# Side-chain replacements in a nanobody against mannose-6-phosphate isomerase

The target was mannose-6-phosphate isomerase from Pseudomonadota.

Target sequence: MIQPSQPDNPRTQRPWGWYETVSEAPGFKIKRIGVHPGQQISLQKHRHRAEHWVVVQGVAHVTLDEQVFDLTVGQACDIALGQVHRLANQTPDAVEIVEVQFGDELREDDIIRLSDDYGRL

Starting nanobody, numbered sequentially: QVQLVESGGGSVQAGGSLRLSCAASGNISRINIMGWFRQGPGKEREGVASIIRRNGKAYYTDSVKGRFTISQDNAKNTIYLQMNSLKPEDTAMYFCAGFPLYPGEDDYKGPPNYWGRGTQVTVSS

Here is the predicted structure of the unmutated complex.
Amino acid sequence: MIQPSQPDNPRTQRPWGWYETVSEAPGFKIKRIGVHPGQQISLQKHRHRAEHWVVVQGVAHVTLDEQVFDLTVGQACDIALGQVHRLANQTPDAVEIVEVQFGDELREDDIIRLSDDYGRL
Amino acid sequence: QVQLVESGGGSVQAGGSLRLSCAASGNISRINIMGWFRQGPGKEREGVASIIRRNGKAYYTDSVKGRFTISQDNAKNTIYLQMNSLKPEDTAMYFCAGFPLYPGEDDYKGPPNYWGRGTQVTVSS
């Protein structure tokens, strides 16, 4: 029996892509983050959380403080408390990561976006 | 703002070649990445190739690797797609795209992504 699809979209849509909370419990949160071709998330940092990123689709272009590098499927990086970071997609294909957040206070508004474009002003 | 104009489309037999061009005009200093996308009959639009303007690094979707080459001439503000060994599956409207530096902000108020109107490529068997 095929049931009709329900409008049940845990994803939050953004111009650059989407994100989805997969699971959360005290001390951690797991999200999926998709980035459309040519798009990127704002350069940012967090006061109360660390993050671990694993690439599950495509080639992620990652900024981590002054370092810039590509990660492919299965590769990962750690983002420490207060570390400046950005996820970008320079490819013609979709990019997706799984993000695990660690901390005692995991709020979606715990984000400091750097006001200068791709700078640290 | 920015305008993207594609050219070079047409009809060709399988195994043939075509070269697409995309000329960019306007305030292109904000464009970081340019690329080619295509939409075939009854299909969703898909990426083909992208190129980073500052360093020329190129990426390709798997189905075109080894057959297609993206390149750029920054003096002419133009990118190209050399398409060799064309197959009927490559039949599509091909679009040029330009991606500005600011697309990652949630409340983004800068320029949108830029798209050309497309050029048709038809590959007959």

All structures and effects on binding were computed predictions rather than measurements.

## The CDR3 loop and the CDR2 salt bridge

The first round changed binder glutamate 105 to lysine and aspartate 106 to asparagine in CDR3. Glu105 had grazed target Pro15, Trp16, Gln40 and Ser42, while Asp106 had formed a salt bridge with target Arg14. The pair greatly weakened predicted binding, and no reliable pose emerged. Losing the bridge was a plausible cause, although its effect could not be separated from the neighbouring charge reversal.

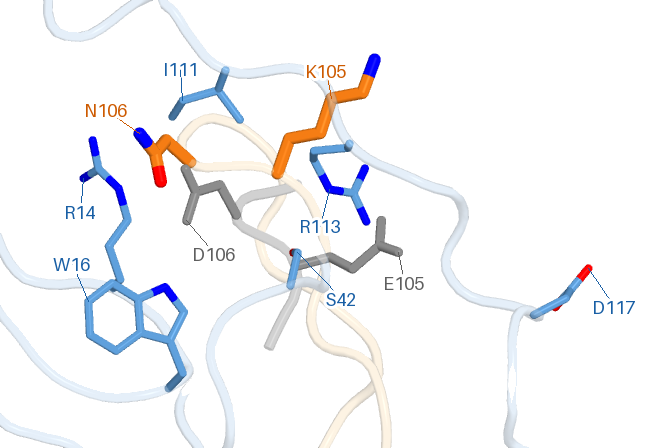
Glutamate 105 to lysine and aspartate 106 to asparagine, with old side chains gray, new ones orange and target residues, including Arg14, Trp16 and Ser42, blue. Dashes in these pictures mark polar contacts in a single prediction; the text goes by what most predictions agree on, which may be fewer bonds.

The second round changed binder lysine 57 to arginine, at a CDR2 position that had formed a salt bridge with target Asp70. In this variant, the modelled association was far weaker than in the parent sequence, and the binder could not be placed with confidence. Since the charge was preserved, the bulkier guanidinium group may have fitted poorly.

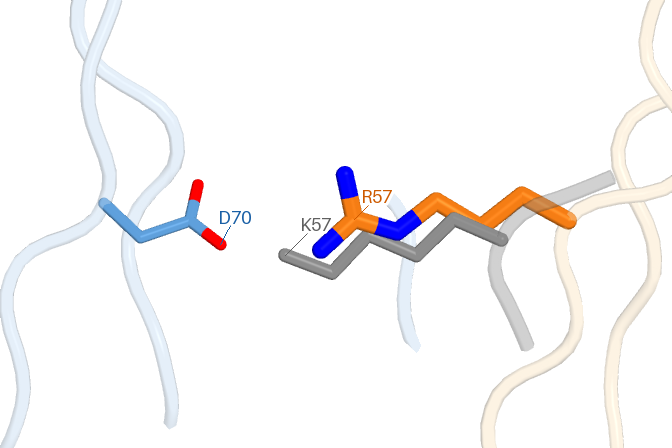
Lysine 57 to arginine, beside target Asp70.

The third round changed proline 103 to aspartate and glycine 104 to tyrosine in CDR3. Pro103 had rested against target Gln39, and Gly104 had brushed target Trp16, Gln40 and Ser42. When both were introduced, predicted binding improved, and the variant became the parent sequence. The backbone of Asp103 hydrogen-bonded to target Tyr118, while Tyr104 only skimmed target Ser42. Exchanging a rigid proline and a flexible glycine probably let the loop settle differently, but neither replacement could be credited alone.

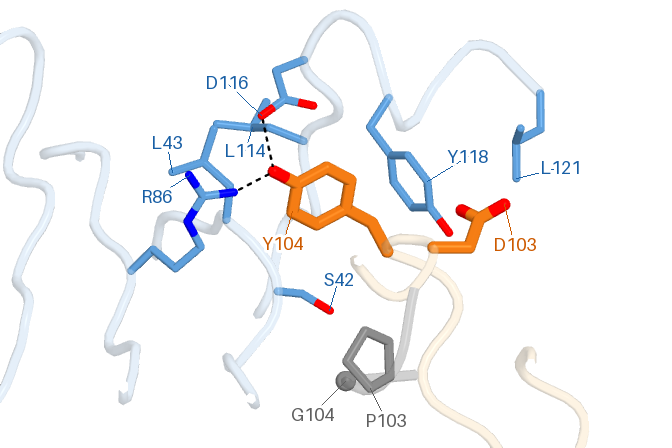
Proline 103 to aspartate and glycine 104 to tyrosine near target Ser42, Asp116 and Tyr118, with the old binder laid onto the new pose.

Next came binder tyrosine 102 to glycine. In the new parent sequence, Tyr102 had only lightly touched target Pro15, Gln39, Gln40 and Tyr118. Computed binding after the replacement was far worse than that of the parent, with no dependable pose. Such light contacts hardly explained the loss, so glycine may have made the loop too flexible.

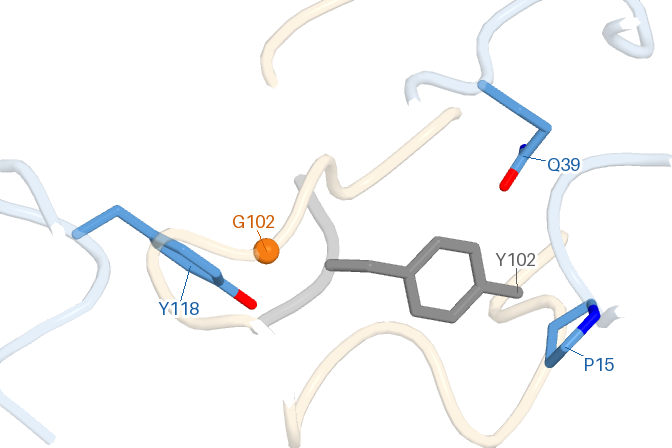
Tyrosine 102 to glycine, overlaid on the earlier pose near target Pro15, Gln39 and Tyr118.

The fifth round changed proline 100 to valine, at a CDR3 position without persistent target contact. With valine, the binder was expected to bind much less tightly, and its placement became uncertain. The proline ring restricts the backbone and may have held the loop in a productive shape.

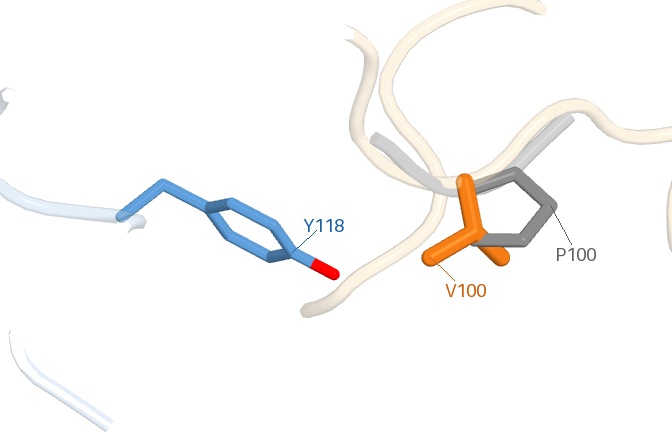
Proline 100 to valine, overlaid on the earlier pose near target Tyr118.

## CDR2 and the surface around target Gln90

Binder Ala58 likewise had no lasting contact with the target. A CDR2 replacement, alanine 58 to threonine, weakened predicted binding. Threonine made no steady contact either, so the contacts left the result unexplained.

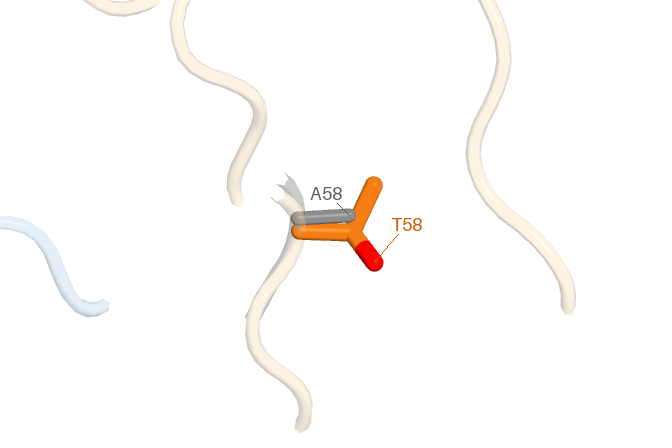
Alanine 58 to threonine, with no target residue close enough to be drawn.

The seventh round changed binder tyrosine 59 to isoleucine. Tyr59 had hydrogen-bonded to target Asp70 and Gln90 and lain against Gln90 and Thr91. The replacement sharply weakened modelled binding and left no convincing pose. Isoleucine lacks both the hydroxyl group and the flat ring, and probably could reproduce neither role.

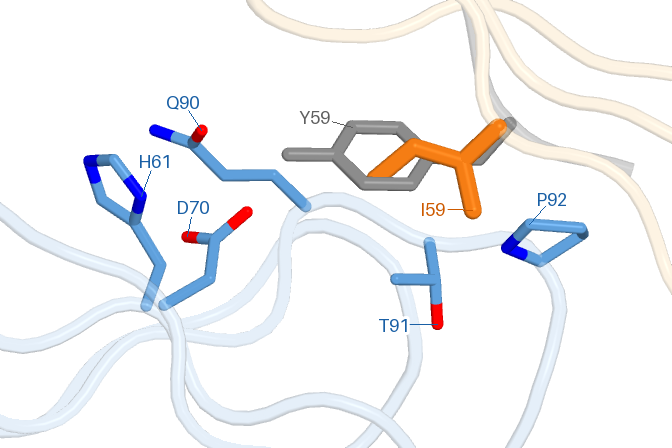
Tyrosine 59 to isoleucine, facing target Asp70, Gln90 and Thr91.

The eighth round changed binder isoleucine 52 to valine, where the side chain had packed against target Gln90. In this variant, the predicted association was stronger than in the parent sequence, and the replacement was carried forward. Val52 still rested on Gln90. The contacts did not explain the gain, though a side chain one carbon smaller may have fitted more comfortably.

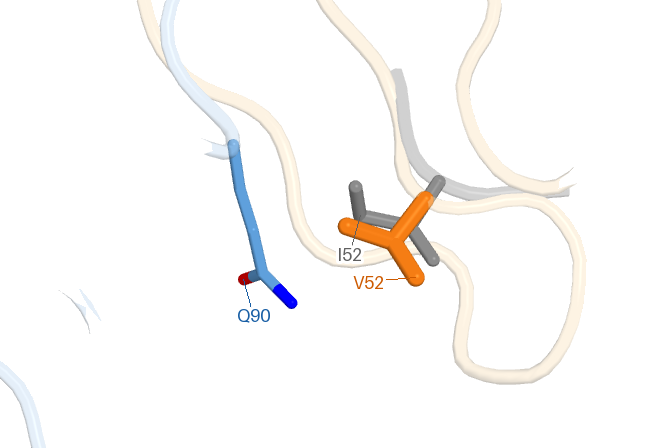
Isoleucine 52 to valine, against target Gln90.

## CDR3 near target Ser42 and Pro37

The ninth round changed binder tyrosine 104 to isoleucine. Tyr104 had made only glancing contact with target Ser42 and Arg113. When isoleucine was introduced, predicted binding stayed about the same, and the parent sequence was retained. Ile104 packed against target Leu114 and Ser115 without evident benefit, and the tie suggested that an aromatic ring was not essential here.

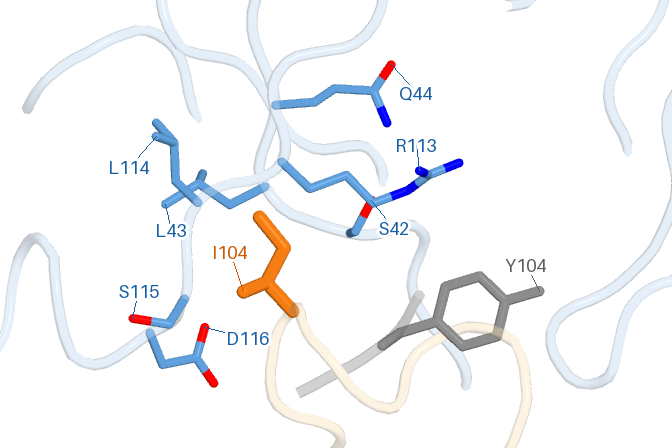
Tyrosine 104 to isoleucine, near target Ser42, Arg113, Leu114 and Ser115.

The tenth round combined arginine 30 to serine in CDR1 with phenylalanine 99 to tryptophan in CDR3. Arg30 had no stable target contact, whereas Phe99 had lain against target Pro37 and Gly38. Computed binding afterwards was far worse than that of the parent sequence.

Ser30 remained unengaged, while Trp99 kept the packing and added a hydrogen bond to the Pro37 backbone. Binder Asp103 and Glu105 gained packing against target Ser42 and Arg113, respectively, but binder Ile33 lost its contact with target Gly38. The larger ring may have displaced its neighbours, although a cost from Ser30 could not be excluded.

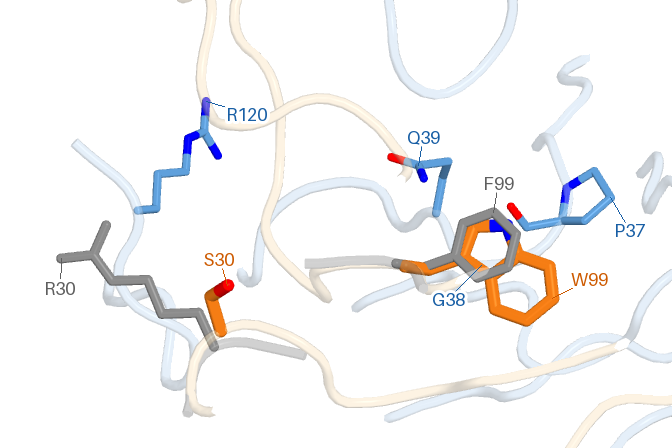
Phenylalanine 99 to tryptophan and arginine 30 to serine, with target Pro37, Gly38 and Gln39.

The next round paired phenylalanine 99 to isoleucine with lysine 109 to isoleucine in CDR3. Phe99 had covered target Pro37 and Gly38, and Lys109 had grazed target Pro15. With both replacements, the binder was expected to bind less tightly. Ile99 retained only Gly38, and Ile109 had no steady partner. Aromatic rings pack well against proline, so losing that contact was a likely, though not isolated, cause.

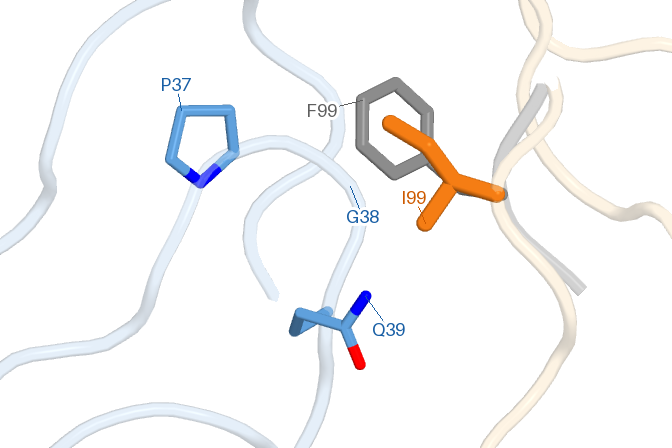
Phenylalanine 99 to isoleucine, beside target Pro37, Gly38 and Gln39.

## The three loops around target Gln90 and Gln39

The twelfth round changed serine 50 to glycine in CDR2 and tyrosine 102 to glycine in CDR3. Ser50 had hydrogen-bonded to the backbone of target Gln90 and packed against Thr91, while Tyr102 had brushed target Gln39 and Gln40. This double replacement greatly weakened predicted binding, and no reliable pose was found. Gly102 had already been damaging alone, so the cost of losing the serine remained unknown.

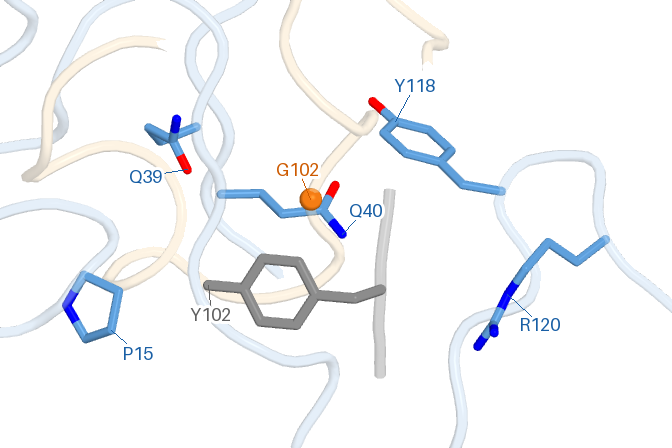
Tyrosine 102 to glycine, overlaid on the earlier pose near target Gln39 and Gln40.

Binder arginine 30 to glutamine was then combined with tyrosine 59 to threonine. Arg30 had lacked a steady partner, whereas Tyr59 had engaged target Asp70, Gln90 and Thr91. The pair severely weakened modelled binding and left the pose uncertain. As with isoleucine, loss of the tyrosine was the likelier cause, threonine probably being too short to reach the same partners, but Gln30 was not tested alone.

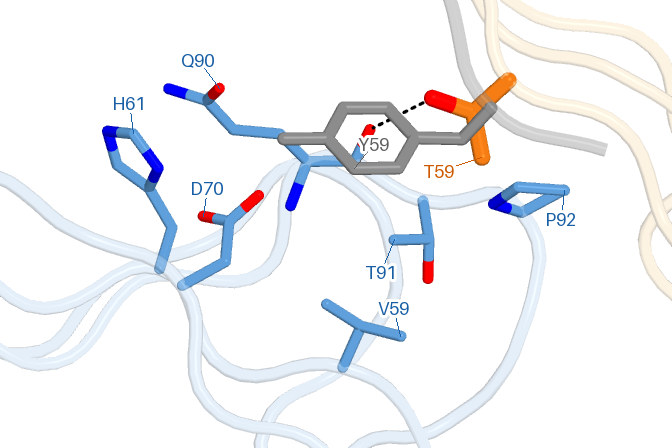
Tyrosine 59 to threonine, facing target Asp70, Gln90 and Thr91.

The fourteenth round changed isoleucine 33 to valine in CDR1 and tyrosine 102 to methionine in CDR3. Ile33 had packed against target Gly38 and Gln90, and Tyr102 had skimmed target Gln39 and Gln40. The predicted association was about as strong as in the parent sequence, which was kept.

Val33 retained only Gln90, and the Met102 backbone hydrogen-bonded to target Gln40. Target Gln39 exchanged its hydrogen bond with binder Asn113 for one with the backbone of binder Pro112. Position 102 thus seemed to need a side chain, though not necessarily a ring, but the two replacements might have offset each other.

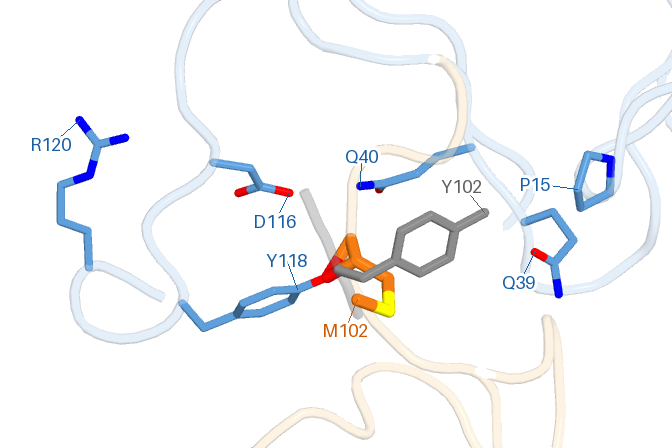
Tyrosine 102 to methionine, near target Gln39, Gln40 and Tyr118.

The fifteenth round changed binder serine 50 to arginine, where the serine had engaged target Thr91 and the Gln90 backbone. When arginine was introduced, predicted binding weakened greatly, and no credible pose remained. The long, charged side chain probably could not fit a site suited to a small hydroxyl group.

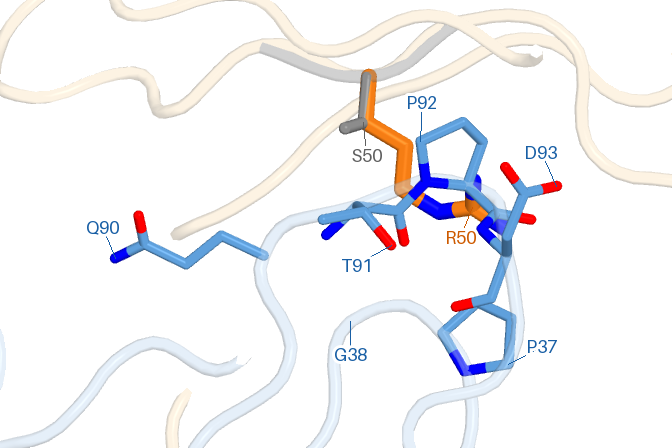
Serine 50 to arginine, overlaid on the earlier pose near target Pro37, Gln90 and Thr91.

The sixteenth round changed arginine 30 to tryptophan and isoleucine 33 to asparagine in CDR1. Only Ile33 had made steady contacts, with target Gly38 and Gln90. Computed binding afterwards was far worse than that of the parent sequence, and the binder had no well-defined placement. A polar amide may have substituted poorly for nonpolar packing. However, every variant lacking Arg30 had fared badly, so an indirect role for that residue remained possible.

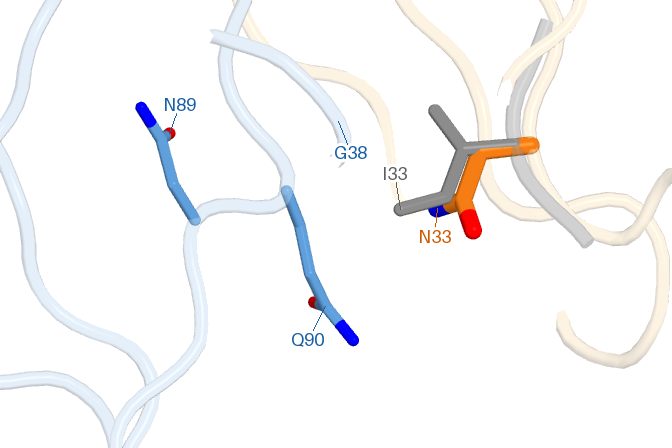
Isoleucine 33 to asparagine, overlaid on the earlier pose near target Gly38, Asn89 and Gln90.

## The interface as a whole

The best design carried proline 103 to aspartate, glycine 104 to tyrosine and isoleucine 52 to valine. It was predicted to bind far better than the starting nanobody, with a confidently modelled interface.

Final sequence: QVQLVESGGGSVQAGGSLRLSCAASGNISRINIMGWFRQGPGKEREGVASIVRRNGKAYYTDSVKGRFTISQDNAKNTIYLQMNSLKPEDTAMYFCAGFPLYDYEDDYKGPPNYWGRGTQVTVSS

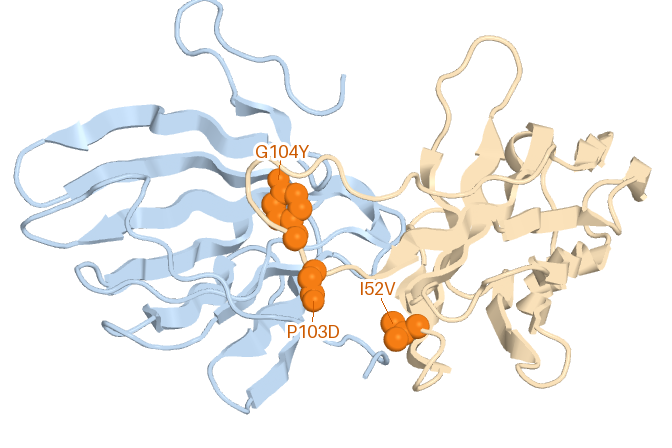
The final complex, with the target pale blue, the binder pale orange and side chains differing from the start as orange spheres.

The predictions favored a close fit around target Gln90 and Asp70, supplied by the binder's small polar Ser50, compact Val52, salt-bridging Lys57, hydrogen-bonding aromatic Tyr59 and an aliphatic residue at 33. Target Pro37 was covered by binder Phe37 and Phe99, while binder Thr61 and Asn113 hydrogen-bonded to target Asp93 and Gln39, respectively.

In CDR3, the favored design kept Pro100, a substantial side chain at 102 and an acidic stretch. Its Asp103 ultimately met target Ser115 and the Asp116 backbone, and Asp106 paired with target Arg113 in place of Arg14. The predictions argued against arginine at binder positions 50 or 57, valine at 100, glycine at 102, threonine at 58 and shorter side chains at 59. On the less certain evidence of paired replacements, they also disfavored exchanging Phe99 or Arg30, making position 33 polar, or removing the negative charges at 105 and 106.